# Changing a minibinder against a Clostridium CdiI immunity protein

The target was a CdiI immunity protein domain-containing protein from Clostridium.

Target sequence: MEQNNKIVYFFDSYYLMLDYDQTLNQIVIEFIENETEETTNEIIRQMKKVLNNTESQEKALNEIITNCIEMNTTPEKMIKIIREIFNEFKSVKELS

Starting binder, the first template: SKELALKLKDFLKEKLEEYLKENPNDKGVDKETVLNVIEGIYEIVKKEPEFTQEPSVNALREFKDQLSDDAKKLLVRMIVEFFRQQR

Co-folded model of the target and the binder:
Amino acid sequence: MEQNNKIVYFFDSYYLMLDYDQTLNQIVIEFIENETEETTNEIIRQMKKVLNNTESQEKALNEIITNCIEMNTTPEKMIKIIREIFNEFKSVKELS
Amino acid sequence: SKELALKLKDFLKEKLEEYLKENPNDKGVDKETVLNVIEGIYEIVKKEPEFTQEPSVNALREFKDQLSDDAKKLLVRMIVEFFRQQR
Repeated sequence: MEQNNKIVYFFDSYYLMLDYDQTLNQIVIEFIENETEETTNEIIRQMKKVLNNTESQEKALNEIITNCIEMNTTPEKMIKIIREIFNEFKSVKELS
Repeated sequence: SKELALKLKDFLKEKLEEYLKENPNDKGVDKETVLNVIEGIYEIVKKEPEFTQEPSVNALREFKDQLSDDAKKLLVRMIVEFFRQQR
């Protein structure tokens, strides 16, 4: 899915590392260090769009959940997770 | 890059063998099925102009409906581990 594709990529490749003794701060820093600035700006844009578009929000969240390689959650939990990730990206970018 | 795609394929096969030796009772990770998906990933990524993590994860996503939850977790972890070793 090309819409929200960087969000899906983050969940598949970075978020799973929370199961292996990494914090959200650490995985966000790793993403920023290993991915291009363009990719980092795009995932921030995608998360902001999902968080702000209440009319289509549940549909977008369900599509993200379905498209992830392995994600067992609900839209209600996913929106909270995305907000937490978004805030962490903003915090890390502002401090650097 | 066919050479780097072959290295990924060999790495995934090796890690699958290690996983199955350590987890002989995990019926969700079927060796033949996972080996076929590994070959499918190789066929996709060998055609990629840039051999990086995102195209390889995208390739796995194409086969996810053929895989159990355990097999999906294993394969994505192995792909991520391969690319972390390259950094």

All structures and outcomes here were computed, and no affinity was measured.

## L to M at position 4, P to G at position 49, D to S at position 69

Binder L4 and P49 had no steady target contacts, while D69 lay against the target's like-charged E70. Introducing these changes raised the predicted affinity, and the variant became the template.

M4 and G49 stayed off the interface, S69 only grazed target E70, and binder K64 gained packing against target I69. Relief of charge repulsion was a plausible cause, though no change was tested alone.

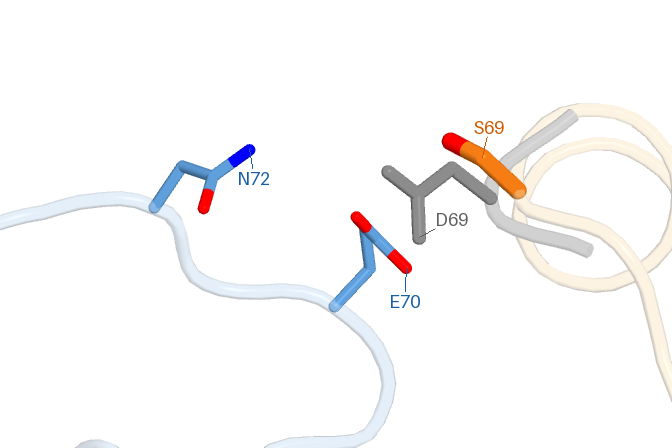
D to S at position 69 with target E70 and N72; old side chains are gray, new ones orange and target residues blue. Here and below, any dashes link polar atoms that lie close in one sampled model; the discussion ignores those that don't recur across predictions.

## K to F at position 64

Binder K64 hydrogen-bonded to the backbone of target T66, N67 and C68 and packed against I69. Phenylalanine yielded a much looser predicted binder, so the template stayed.

No reliable pose emerged. An aromatic ring cannot donate hydrogen bonds to backbone carbonyls as lysine can, which probably mattered.

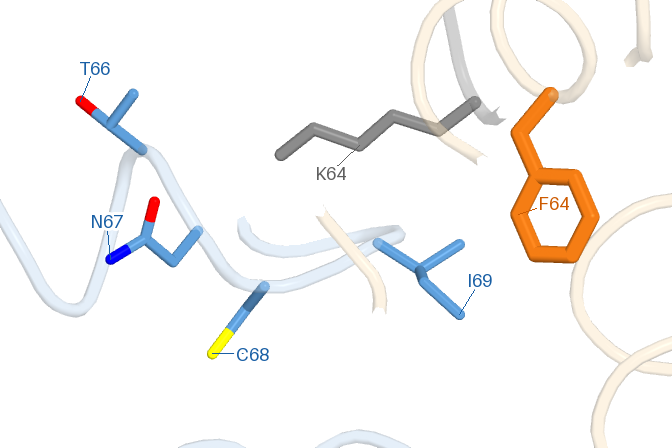
K to F at position 64, with target T66 to I69.

## Q to W at position 53, V to I at position 76, R to E at position 84

Binder Q53 hydrogen-bonded to target Y9, V76 touched L16 and I69, and R84 bonded to Q22 and E30. The modelled interface after these changes was far less stable.

The variant could not be placed confidently and was dropped. Tryptophan's bulk or an acid facing target E30 may have been responsible.

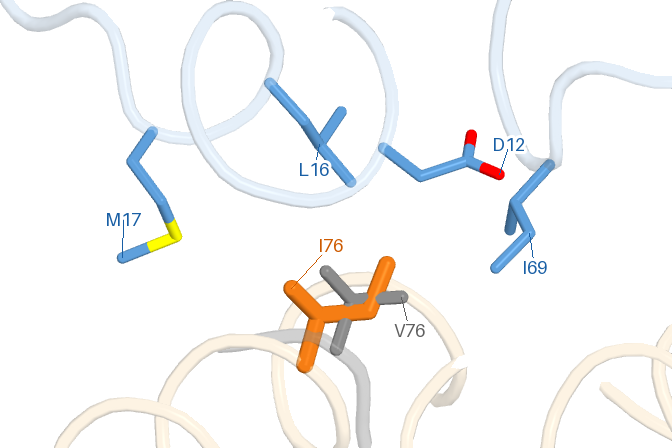
V to I at position 76, with target D12, L16, M17 and I69.

## E to A at position 54, L to F at position 60, R to E at position 77

Binder E54 formed a salt bridge with target K6 and packed on Y9, near the like-charged E35. Binder L60 touched target I69, and R77 touched Y20. Carrying these changes, the predicted complex appeared far less stable than the template.

Its pose was uncertain, and it was discarded. Losing the salt bridge was one possible cause.

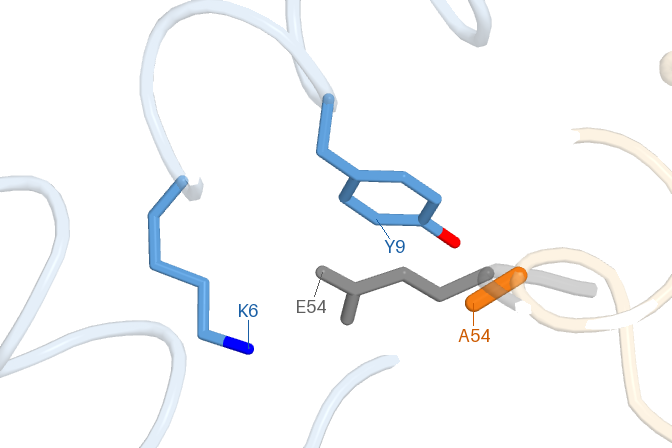
E to A at position 54, with target K6 and Y9.

## L to M at position 60

Binder L60 rested against target I69. Introducing methionine lowered the predicted affinity, and leucine was kept.

M60 still reached I69, but binder V57 lost target Y9 and binder V76 lost L16. Branched leucine may have seated the helices better than flexible methionine.

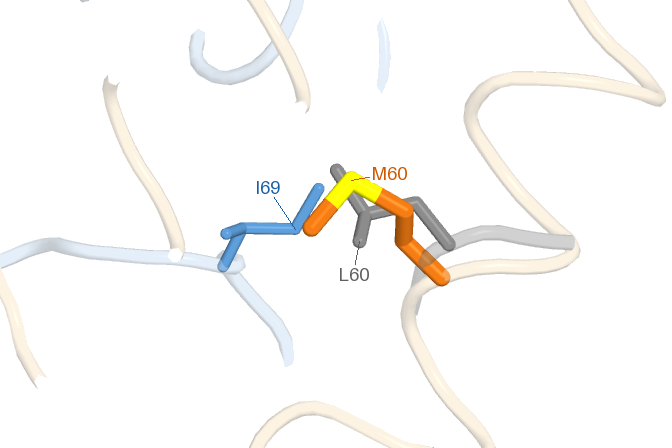
L to M at position 60, with target I69.

## K to Q at position 64, S to R at position 69, K to R at position 72

Binder K64 held the target backbone and S69 grazed target E70. Binder K72 packed on target I69, hydrogen-bonded to its backbone and paired with E70. These changes yielded a much looser predicted binder and were not kept.

Q64 made no steady contact and R72 only brushed target I69, although R69 bonded to that residue's backbone. Binder L60 and R61 also left I69, suggesting a weakened grip on this loop.

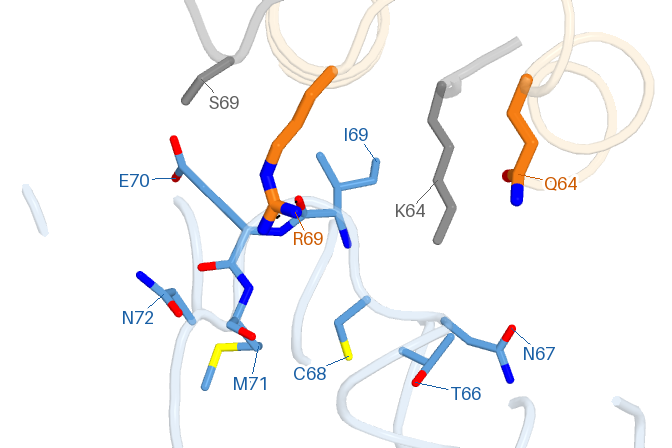
K to Q at position 64 and S to R at position 69, with target T66 to N72.

## V to M at position 76, R to F at position 77, R to E at position 87

Binder V76 touched target L16 and I69, R77 touched Y20, and R87 touched N34. The modelled interface was less stable after these changes, so the template stood.

M76 additionally reached target D12, F77 lay on M17 instead of Y20, and E87 hardly met N34. Replacing two arginines may have suited this acidic target poorly.

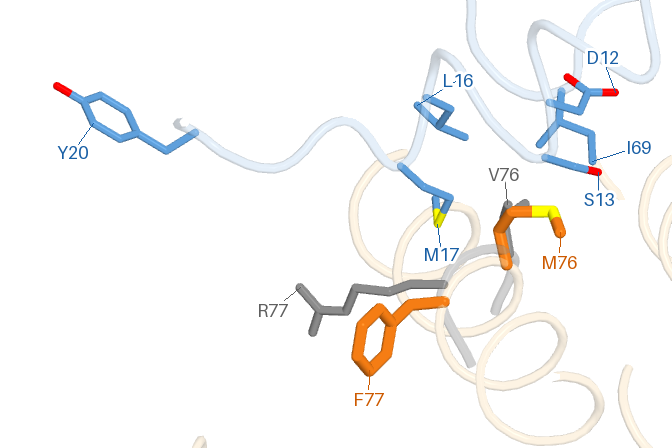
V to M at position 76 and R to F at position 77, with target residues including L16, M17, Y20 and I69.

## E to K at position 54, R to N at position 61, R to Y at position 77

Binder E54 paired with target K6, and R77 touched Y20. Binder R61 formed a salt bridge with target D12, hydrogen-bonded to the N67 backbone and packed on I69. The predicted complex carrying these changes appeared far less stable and was set aside.

No dependable pose was found. Plausibly K54 repelled target K6, while short, neutral N61 could not replace arginine.

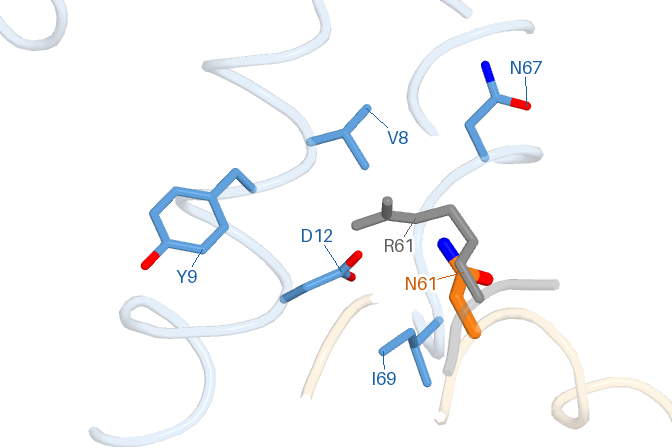
R to N at position 61, with target V8, Y9, D12, N67 and I69.

## Q to M at position 53, R to K at position 61, R to K at position 77

Binder Q53 bonded to target Y9, R61 linked D12 to N67, and R77 touched Y20. Introducing these changes sharply lowered the predicted affinity, and the template remained.

M53 packed on target Y9 and Y14 without hydrogen bonding, and K77 shifted to M17. K61 kept D12 and I69, but both it and binder K64 lost the N67 backbone. Charge alone perhaps could not replace arginine's branched hydrogen-bonding group.

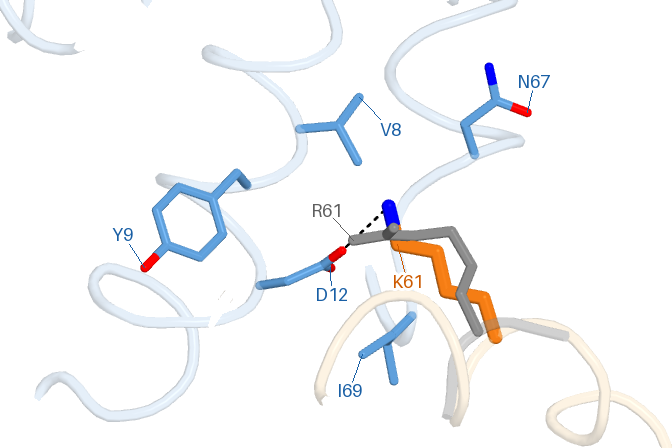
R to K at position 61, with target V8, Y9, D12, N67 and I69.

## R to Y at position 61, K to H at position 64, V to L at position 80

Binder R61 and K64 both held the target's N67 backbone, and V80 touched S13. These changes yielded a looser predicted binder and were dropped.

Y61 packed on target V8 and hydrogen-bonded to D12, L80 kept S13, and H64 had no lasting contact. Binder K72 also lost its bonds to target I69 and E70, so the loop was probably less securely held.

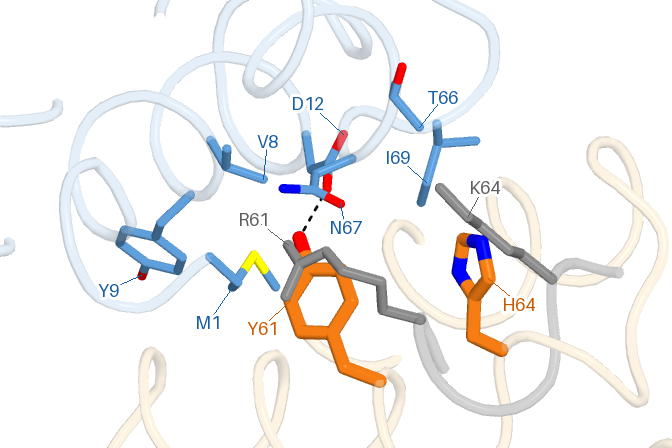
R to Y at position 61 and K to H at position 64, with target residues including V8, D12, T66 and N67.

## K to L at position 64

Binder K64 combined backbone hydrogen bonds with packing on target I69. With leucine, the modelled interface was far less stable, and lysine stayed.

The pose was unreliable. As with phenylalanine, a hydrophobic side chain apparently could not substitute for lysine's amino group.

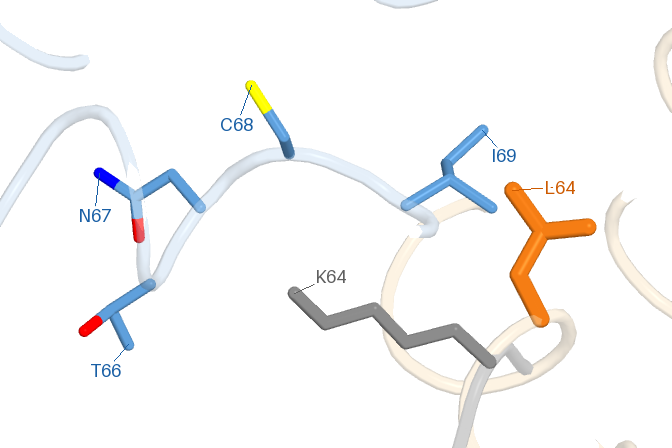
K to L at position 64, overlaid on the template's pose, with target T66 to I69.

## E to A at position 54

Binder E54 paired with target K6 and touched Y9, close to E35. Carrying alanine, the predicted complex appeared far less stable, so glutamate was retained.

A54 still touched Y9, but the salt bridge vanished and binder V57 left Y9. Attraction to K6 likely outweighed any repulsion from E35.

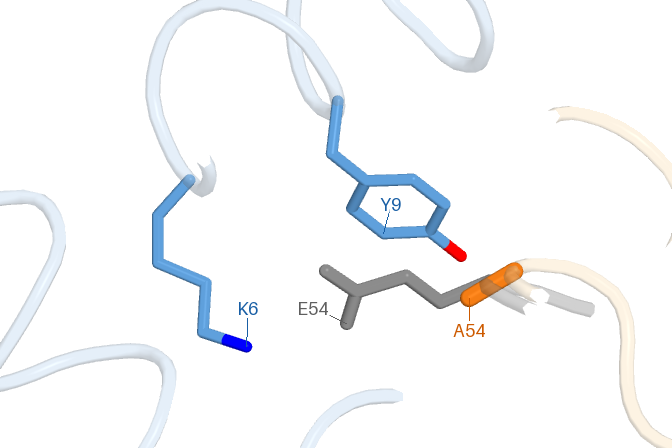
E to A at position 54, with target K6 and Y9.

## E to L at position 54, K to M at position 72, R to I at position 77

Binder E54 paired with target K6, K72 bonded to I69 and E70, and R77 touched Y20. Introducing these changes greatly lowered the predicted affinity, leaving the template unchanged.

L54 met target Y9 through packing and a backbone hydrogen bond, M72 only packed on I69, and I77 lost contact. New salt bridges from binder K73 and R87 to target E70 and E30 apparently could not compensate.

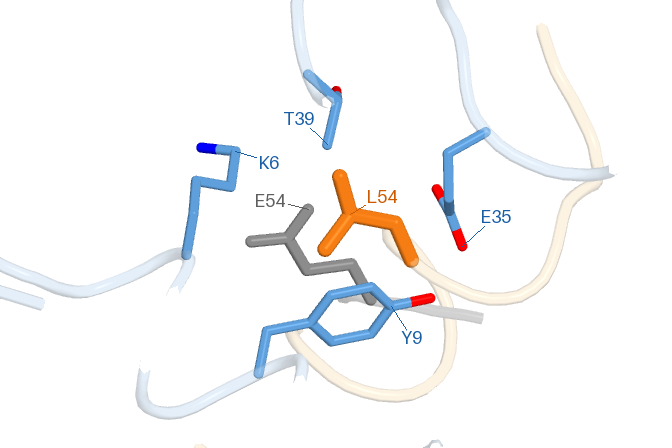
E to L at position 54, with target K6, Y9, E35 and T39.

## P to K at position 55

Binder P55, in the third helix, had no steady target contact. Lysine yielded a tighter predicted binder, which became the template.

K55 made no steady contact either, while binder V57 moved from target Y9 to D12. The contacts did not explain the gain. Removing proline may have eased the helix, or the added positive charge may have helped.

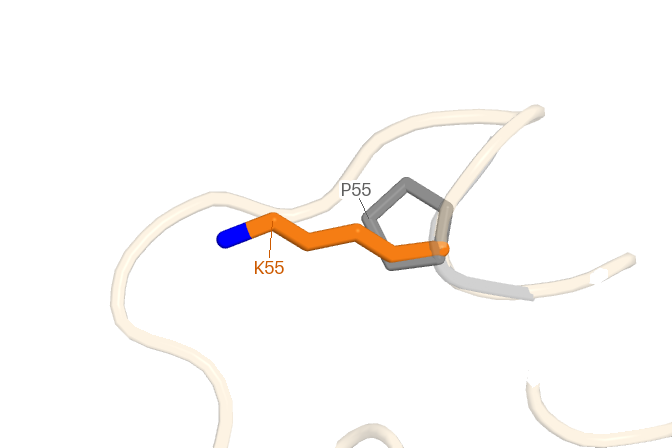
P to K at position 55, with no target residue close enough to draw.

## R to K at position 84

Binder R84 touched target M17, hydrogen-bonded to Q22 and paired with E30. With lysine, the modelled interface was about as stable as before, and the template was kept.

K84 merely brushed E30, and binder R61 gained target M1. Arginine's contacts here seemed dispensable, at least with the charge preserved.

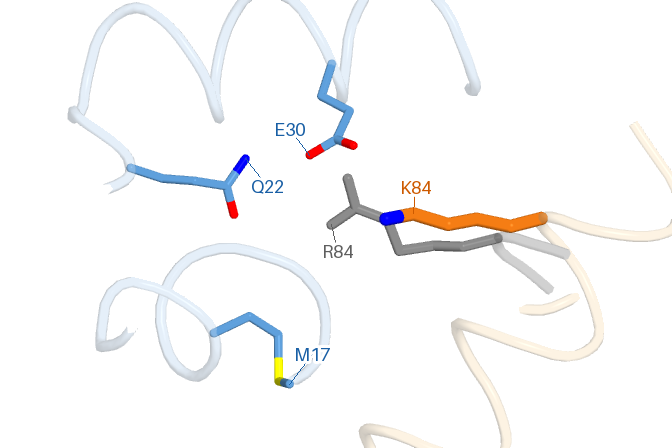
R to K at position 84, with target M17, Q22 and E30.

## D to N at position 65, K to I at position 73, V to I at position 80

Binder D65 had no steady contact, K73 touched target E70, and V80 touched S13. Carrying these changes, the predicted complex appeared as stable as the template, which stayed.

N65 remained free and I73 grazed target M17. Binder I80, V76 and R77 gained packing on M17, perhaps offset by binder V57 losing target D12 and R84 losing Q22.

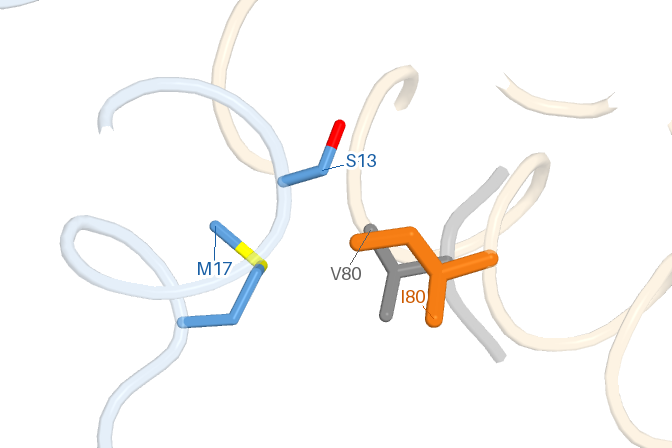
V to I at position 80, with target S13 and M17.

## V to I at position 80

Binder V80 rested on target S13. Introducing isoleucine alone kept the predicted affinity about level, and it was not carried forward.

I80 reached M17 as well as S13, suggesting room for a larger side chain but little reward for it.

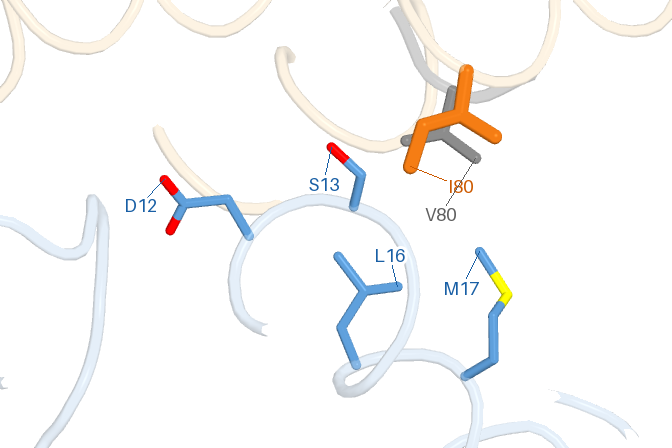
V to I at position 80, with target D12, S13, L16 and M17.

## E to L at position 54, R to Q at position 61, V to L at position 80

Binder E54 and R61 formed salt bridges with target K6 and D12, and V80 touched S13. These changes yielded a much looser predicted binder and were discarded.

L54 packed on target K6 and Y9, Q61 hydrogen-bonded to D12, and L80 added M17. These neutral contacts probably could not replace the salt bridges.

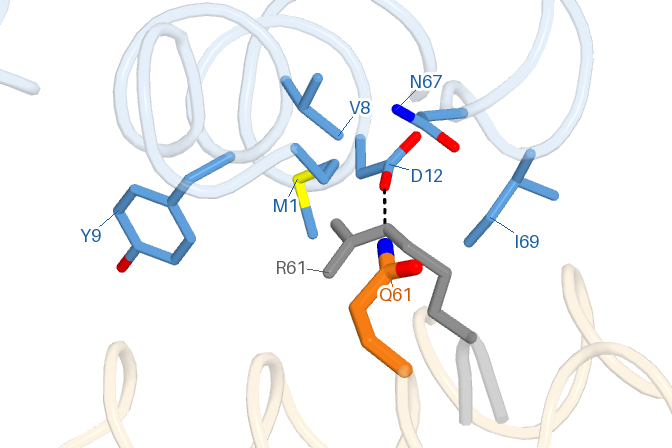
R to Q at position 61, with target residues including D12, N67 and I69.

## What this target wants from a binder

The best design, with a confidently predicted interface, carried L to M at position 4, P to G at position 49, P to K at position 55 and D to S at position 69.

Final sequence: SKEMALKLKDFLKEKLEEYLKENPNDKGVDKETVLNVIEGIYEIVKKEGEFTQEKSVNALREFKDQLSSDAKKLLVRMIVEFFRQQR

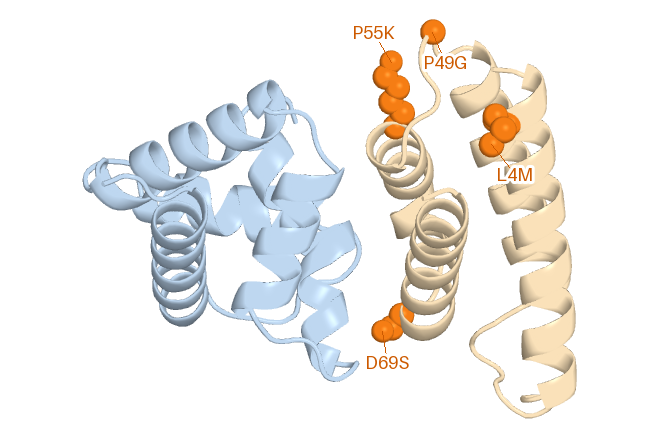
The final complex, with the target pale blue, the binder pale orange and changed side chains as orange spheres.

The predictions favored lysine at binder position 64 for the target's T66 to C68 backbone, glutamate at 54 for K6, and leucine at 60 against I69. Single changes supported each of these. They also favored keeping binder R61 for target D12 and N67, K72 for I69 and E70, and R77 for Y20, although these were changed only in combinations.

Binder position 80 tolerated isoleucine and 84 tolerated lysine. Lysine beat proline at 55, and serine may have been preferable to an acid at 69, beside target E70. Above all, the predictions disfavored trading the central salt bridges and backbone hydrogen bonds for hydrophobic packing.